# Shaping a nanobody against yeast RAM2

RAM2 from Saccharomyces cerevisiae is the alpha subunit shared by protein farnesyltransferase and geranylgeranyltransferase type 1. The site considered here is a mostly helical surface that mixes charged and nonpolar side chains.

Target sequence: MEEYDYSDVKPLPIETDLQDELCRIMYTEDYKRLMGLARALISLNELSPRALQLTAEIIDVAPAFYTIWNYRFNIVRHMMSESEDTVLYLNKELDWLDEVTLNNPKNYQIWSYRQSLLKLHPSPSFKRELPILKLMIDDDSKNYHVWSYRKWCCLFFSDFQHELAYASDLIETDIYNNSAWTHRMFYWVNAKDVISKVELADELQFIMDKIQLVPQNISPWTYLRGFQELFHDRLQWDSKVVDFATTFIGDVLSLPIGSPEDLPEIESSYALEFLAYHWGADPCTRDNAVKAYSLLAIKYDPIRKNLWHHKINNLN

The binder is a nanobody of 124 residues with three binding loops, CDR1, CDR2 and CDR3.

Starting sequence: QVQLVESGGGMVQPGGSLRLSCAASGFIFSIYAMSWVRRAPGKGPEWVSTISFSGGSTSYADSVKGRFTISRDNAKNTLYLQMNSLKPEDTALYYCARDLTTYYDSSGSEFDYWGQGTQVTVSS

Predicted starting complex, target first:
């Protein structure tokens, strides 16, 4: 195993006030040596192959240390400018970063560093990013940092070509995956200046089909409400979505509000919430909204009863 | 460093068989699709076969369909090409390539790394 020679470098000790010392976790002797060498090389502004290797070793044991990521970026920028093949140099750095990502799936500095590398790259490729993005989403389909990075890639490359199909595939795999539903909305908000009536009709059908499969899934109901809020001037869906939502609550609104045991089961409390929101927007239907929120508070979603009482108060 | 090293080439009679191997290192092999590409004497590169990252999906050029089988072992970071019923027109330098083709990409293959190739010669 080959190692660089640091015999010419005097490690600099940690010089922090007492408060910083009390916030620190326990350090090994190897960690103290690595950090001491790093402080020394940073102070010398050394941008060398051994400094690059040192940052990799420190990232392996302390991946949240922002200063080391910034130092590594400065080294990479310097060394690539001296390289005969800049594209190859940065692609090798991205391949190294894939390995770091696999070992540190929750670390957000990795994704910020990756953005910086793509911005520096003379010929970046969205296709090159897809394998690691797939691996990380397959490992944790709700990893906020990975999803945020994928959204950034779509905007950076101005490329949304596959995102609707990708969101659809993830929803097919796990219909409860709210991150996939949120990414589907991101597509409609960002991918196009003009959305056709056919596309909007197809999207409504997609939403209704997924609700029909699992009526008590909050994700498609929240998505439907958000989609209507964003595109309501172009949708003309109101009677269709109200009729659809009503099929999941039976005749519960025709019943007196009594004790919870006197009320029937319904297929979806989220359908009732959606209808309450819809009816609360029109003075002519506000009594229906008050009743729907009251039923939610009493039986169909009592865990959030304070929210429903707040909604009722705001209607007045 | 990404490295792709092909082996298993050689000289065979028409109708014979060979098994090519490609040892991959320096990247996460199991997240990339892989391809075999060949270059016959005096010709440009010809796509032969592609396998998805999991091995669950394979595709073949019409000229080799039914005779060649692509496979992979993700535990060993190795790609294979089983070549049966070899013909003189299969004579070529065979390359292993890392393929950026995704499940949703219909625009064709894009390769970012290549091996050095292994020679296959089919002659009487």

Numbering runs sequentially along each chain and follows no antibody scheme. All structures and effects on binding described here are computed, with none measured. Each mutant is built on, and compared with, the best design so far, called the working design.

## The binding loops

The first mutant carries glycine in place of Phe53 in CDR2 and glutamate in place of Thr101 in CDR3. Predicted affinity is essentially unchanged. Neither this mutant nor the starting nanobody can be placed reliably on the target, so there are no contacts to interpret.

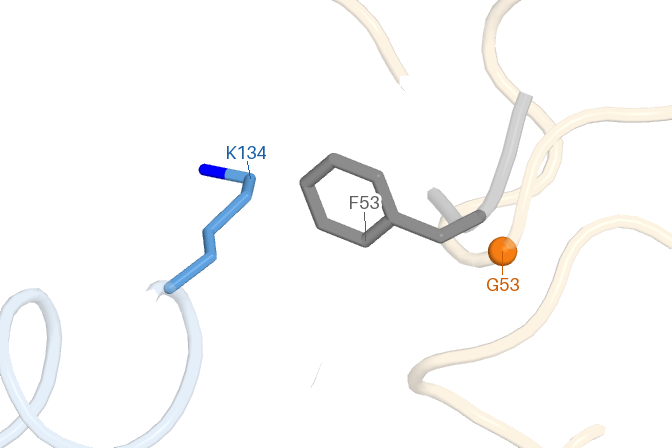
Glycine in place of Phe53 near target Lys134, with the old side chain in gray, the new residue in orange and the target in blue. Only one of the repeated predictions is pictured each time, with dashes for its possible hydrogen bonds; the text follows the consensus of the predictions, so the two can differ.

Glycine in place of Phe53, now paired with tryptophan in place of Ser54, scores about level with the start, which remains the working design. Neither new residue keeps a contact with RAM2, despite the broad surface that tryptophan offers.

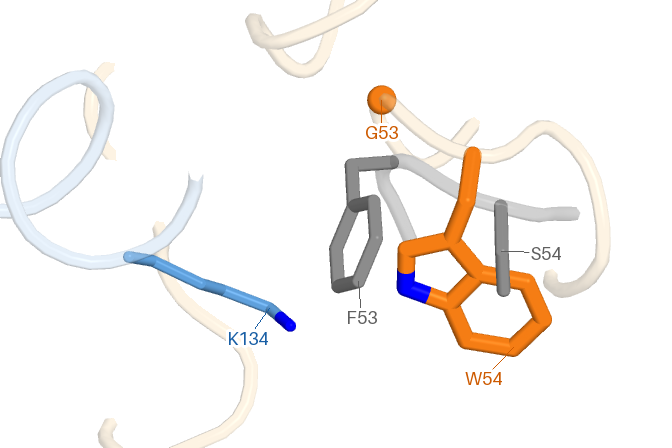
Glycine in place of Phe53 and tryptophan in place of Ser54, with target Lys134.

The next mutant has leucine in place of Ile28 and tryptophan in place of Tyr32 in CDR1, plus proline in place of Tyr103 and alanine in place of Ser106 in CDR3. Predicted affinity increases greatly, and this becomes the working design.

The nanobody now takes a defined position. Its Leu28 rests against target Asp98, Glu99 and Leu102, while its Trp32 lies against target Arg128 and Pro131. Leucine suits another leucine and the carbon stems of acidic residues, and an indole ring offers a flat face to arginine and proline. Binder Pro103 and Ala106 make no lasting contact. CDR1 is therefore the likelier source of the gain, but proline may also shape CDR3, and no mutation here can be credited alone.

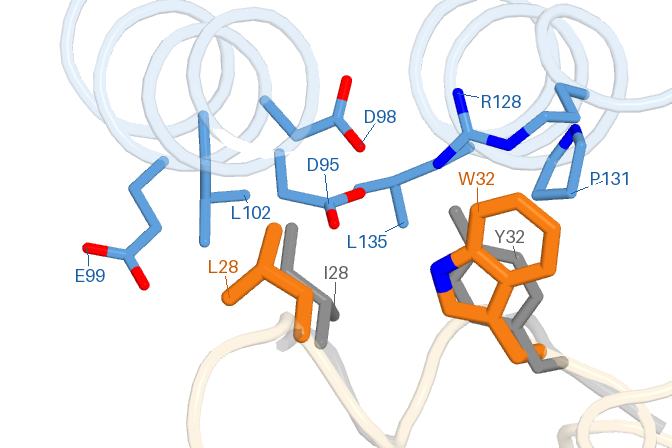
Leucine in place of Ile28 and tryptophan in place of Tyr32, with target residues including Asp98, Glu99, Leu102, Arg128 and Pro131.

## CDR1 and CDR2 near target Leu102 and Lys134

With lysine in place of Ser30 in CDR1 and arginine in place of Ser52 in CDR2, predicted affinity holds steady, and the pair is set aside. Lys30 reaches target Leu102, presumably with its long carbon chain, and binder Ile31 meets target Asp98, while Arg52 finds no partner. These gains may be offset by two losses: the salt bridge from binder Asp112 to target Arg128, and the hydrogen bond from binder Tyr113 to target Asp95.

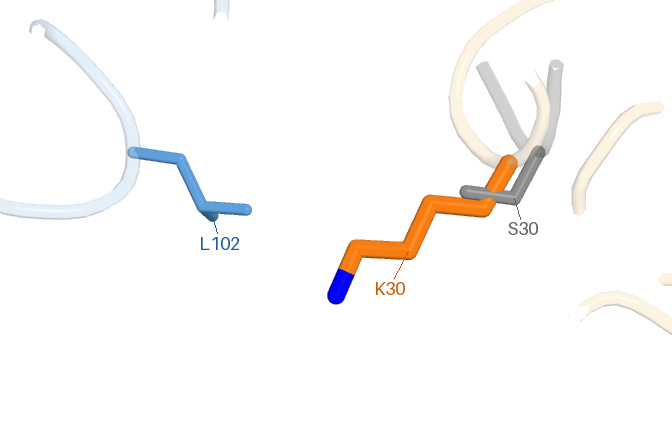
Lysine in place of Ser30, with target Leu102.

A mutant combining glycine in place of Phe53 with threonine in place of Ser109 in CDR3 scores alongside the working design and does not replace it. Removing the ring ends its contact with target Lys134, and position 109 stays off the target. Binder Asp105 comes against target Lys127, while binder Leu28 and Leu100 lose some packing. The phenyl ring appears dispensable.

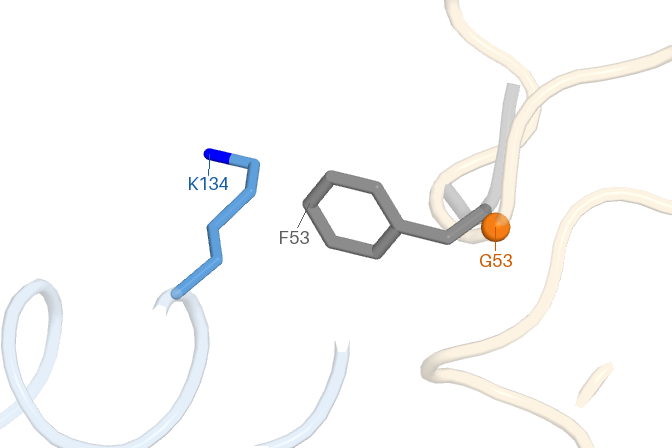
Glycine in place of Phe53, with target Lys134.

Lysine in place of Ser30, glutamate in place of Ser54 and threonine in place of Ser109 together leave predicted affinity about the same, so the working design stands. Lys30 only grazes target Leu102, and the other two make no stable contact. Binder Ile31 again meets target Asp98, but binder Leu100 and Tyr104 part from target Arg128 and Tyr166, respectively, in what looks like an even trade.

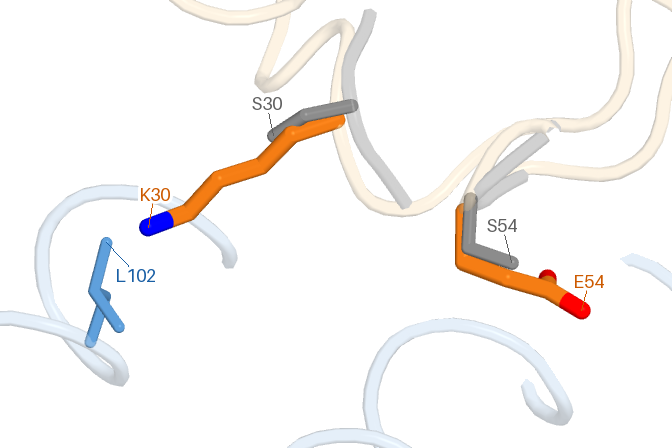
Lysine in place of Ser30 and glutamate in place of Ser54, with target Leu102.

Now take lysine in place of Ser30, arginine in place of Ser52, glycine in place of Phe53 and, in CDR3, leucine in place of Ser107. This mutant scores above the working design, and all four mutations are carried forward.

The contacts do not explain why. Lys30 lies against target Leu102, but Arg52, Gly53 and Leu107 have no steady partners. The packing against target Lys134 disappears, as do the bonds from binder Asp112 and Tyr113. Leu107 is the only mutation not seen earlier, which suggests an effect on loop shape, although the combination could equally be responsible.

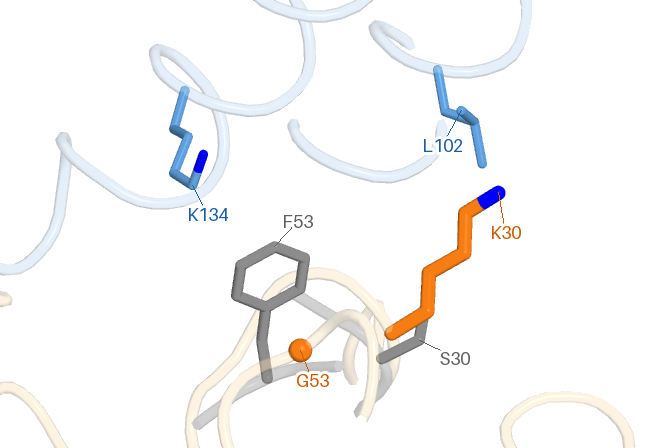
Lysine in place of Ser30 and glycine in place of Phe53, with target Leu102 and Lys134.

## CDR3 near target His162 and Leu88

With tyrosine in place of Asp105 in CDR3, predicted affinity decreases, so the aspartate stays. Asp105 forms a salt bridge with target Lys127 and a hydrogen bond with target His162, whereas tyrosine merely leans on both. Other contacts shift in both directions, including a restored bridge from binder Asp112 to target Arg128. Because this is a single mutation, it is reasonable to infer that a small, charged acceptor suits this spot better than an aromatic ring.

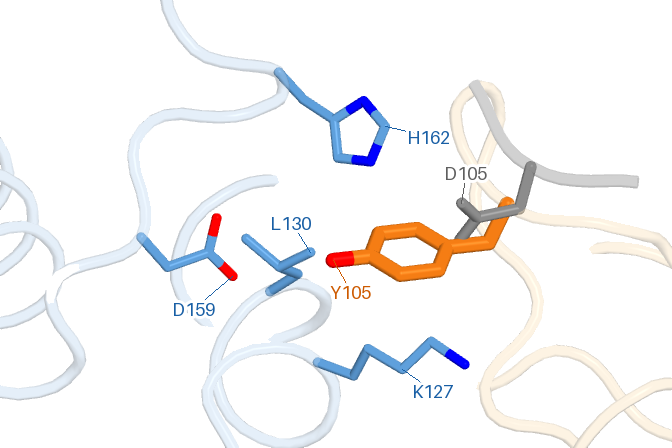
Tyrosine in place of Asp105, with target Lys127, Leu130, Asp159 and His162.

Histidine in place of Tyr113, at the end of CDR3, makes no appreciable difference to predicted affinity and is not kept. The smaller ring loses the tyrosine's contact with target Leu88, which binder Gln1 picks up. That contact seems minor or easily replaced.

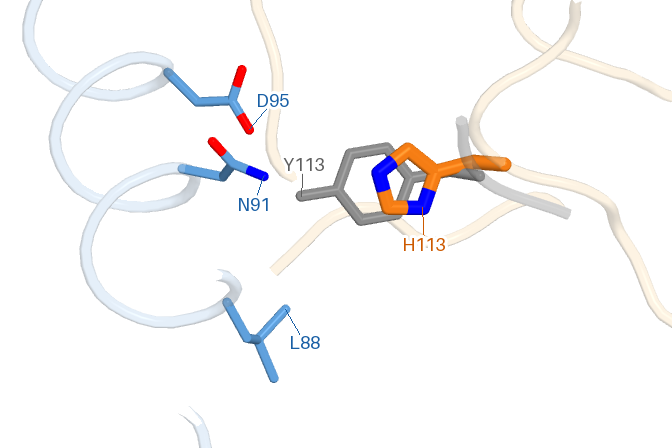
Histidine in place of Tyr113, with target Leu88, Asn91 and Asp95.

## CDR2 and its surroundings

Glutamate in place of Ser54 and threonine in place of Ser109 return on the current background. Predicted affinity increases slightly, and both join the working design. Glu54 just brushes target Leu135 and Thr109 has no regular contact, but binder Asp112 regains its salt bridge with target Arg128. The small benefit may thus be indirect. It may also depend on context, since the same pair brought no gain when introduced with Lys30 earlier.

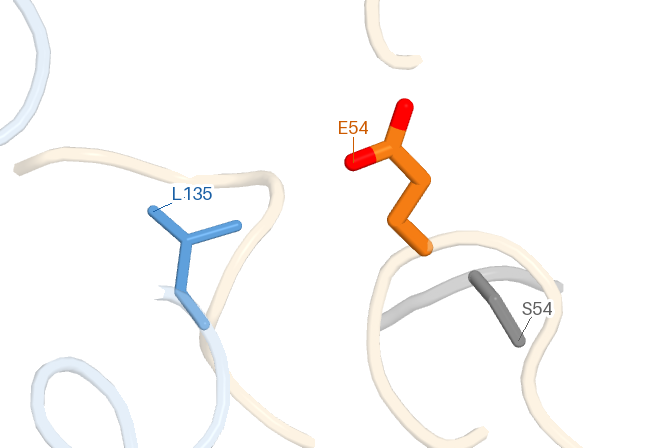
Glutamate in place of Ser54, with target Leu135.

Alanine in place of Ser35 in CDR1, together with tyrosine in place of Ser59 in CDR2, scores on a par with the working design, and neither is retained. Both positions stay off the target before and after. New contacts elsewhere, including a hydrogen bond from binder Gln1 to target Lys92, bring no evident benefit.

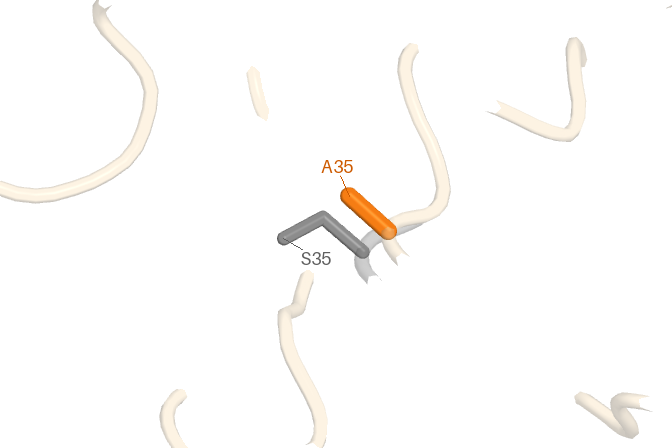
Alanine in place of Ser35, with no target residue near enough to draw.

## CDR3 near target Lys127 and Leu130

Tyrosine in place of Glu110 in CDR3 scores below the working design and is dropped. The glutamate's salt bridge with target Lys127 gives way to simple packing. Binder Asp112 also loses its bridge to target Arg128, and binder Phe27 leaves target Asp95. As at position 105, a neutral ring appears to be a poor substitute for a carboxylate beside this lysine.

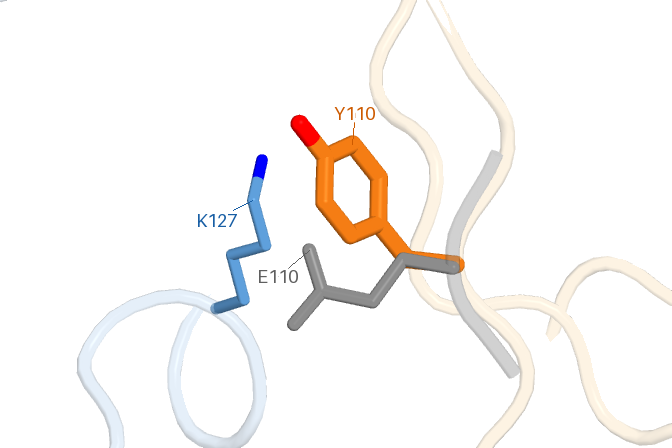
Tyrosine in place of Glu110, with target Lys127.

When CDR3 has serine in place of Thr101 and methionine in place of Thr102, predicted affinity decreases, and both threonines stay. Position 101 has no steady contact either way. Thr102 only skims target Lys127, Leu130 and His162, whereas methionine settles against all three. Although binder Tyr113 recovers its hydrogen bond, binder Asp105 loses its bridge to target Lys127, and binder Lys30 leaves target Leu102. The longer side chain may disturb the nearby charge pairing, though its effect cannot be separated from that of Ser101.

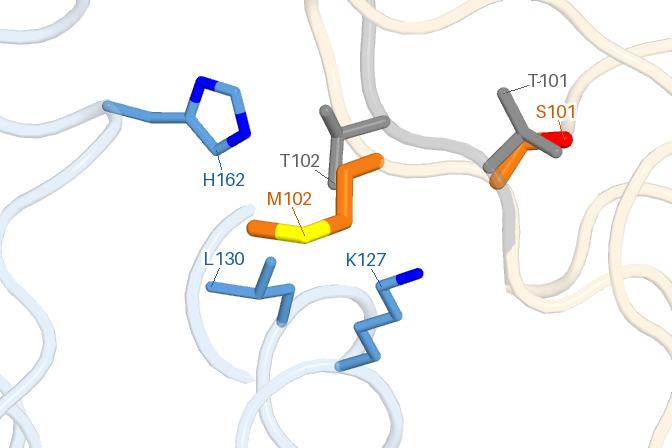
Methionine in place of Thr102 and serine in place of Thr101, with target Lys127, Leu130 and His162.

Another mutant has serine in place of Gly53, asparagine in place of Thr102 and glutamate in place of Ala106. Predicted affinity hardly moves, and the working design stands. Asn102 sits against target Leu130 and His162, while Ser53 and Glu106 lack stable partners. Binder Asp105 and Asp112 both lose their salt bridges. New bonds may compensate, since binder Glu54 pairs with target Lys134 and binder Gln1 forms a hydrogen bond with target Lys92.

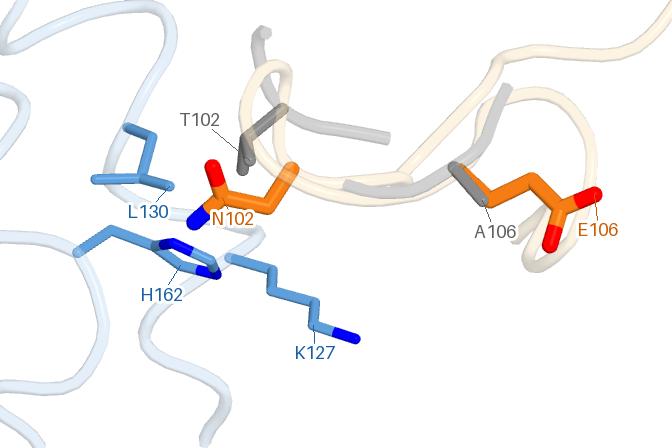
Asparagine in place of Thr102 and glutamate in place of Ala106, with target Lys127, Leu130 and His162.

## The whole interface

The best design scores far above the start. It differs by Leu28, Lys30, Trp32, Arg52, Gly53, Glu54, Pro103, Ala106, Leu107 and Thr109, and its interface is predicted with confidence.

Final sequence: QVQLVESGGGMVQPGGSLRLSCAASGFLFKIWAMSWVRRAPGKGPEWVSTIRGEGGSTSYADSVKGRFTISRDNAKNTLYLQMNSLKPEDTALYYCARDLTTPYDALGTEFDYWGQGTQVTVSS

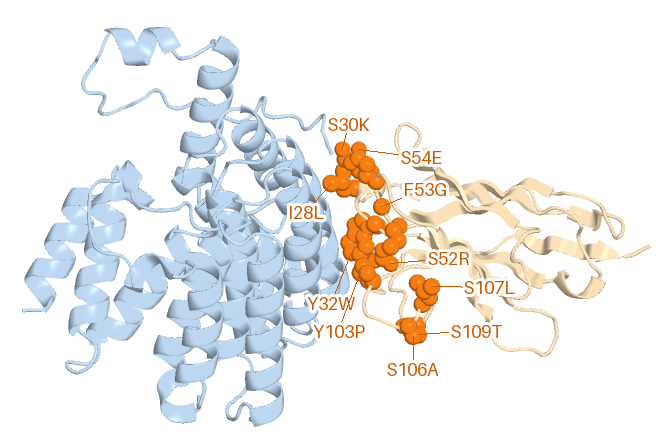
The final complex, with the target in pale blue, the binder in pale orange and side chains that differ from the start as orange spheres.

In CDR1, the predictions favor side chains with ample nonpolar surface. Binder Leu28 and Lys30 meet target Leu102, and binder Trp32 covers target Arg128 and Pro131. Two original residues complete this patch: binder Phe27 against target Asp95, and binder Ile31 against target Asp98, Pro131, Ile132 and Leu135.

In CDR3, they favor acidic residues facing the target's positive charges, with binder Asp105 and Glu110 at target Lys127 and, less consistently, binder Asp112 at target Arg128. Binder Arg98 pairs with target Asp95, though it also lies near the like charge of target Arg128. Binder Leu100 rests on target Lys127 and Arg128, and binder Tyr104 lies along the target from His162 to Asp169, hydrogen bonding to the latter. Alternatives to Arg98, Leu100 and Tyr104 are untested.

The predictions argue against trading the acids at binder positions 105 and 110 for tyrosine, and against combining Ser101 with Met102. CDR2 makes little contact and appears tolerant of change. Overall, they favor a binder that packs CDR1 closely against the helices and keeps negative charge beside target Lys127.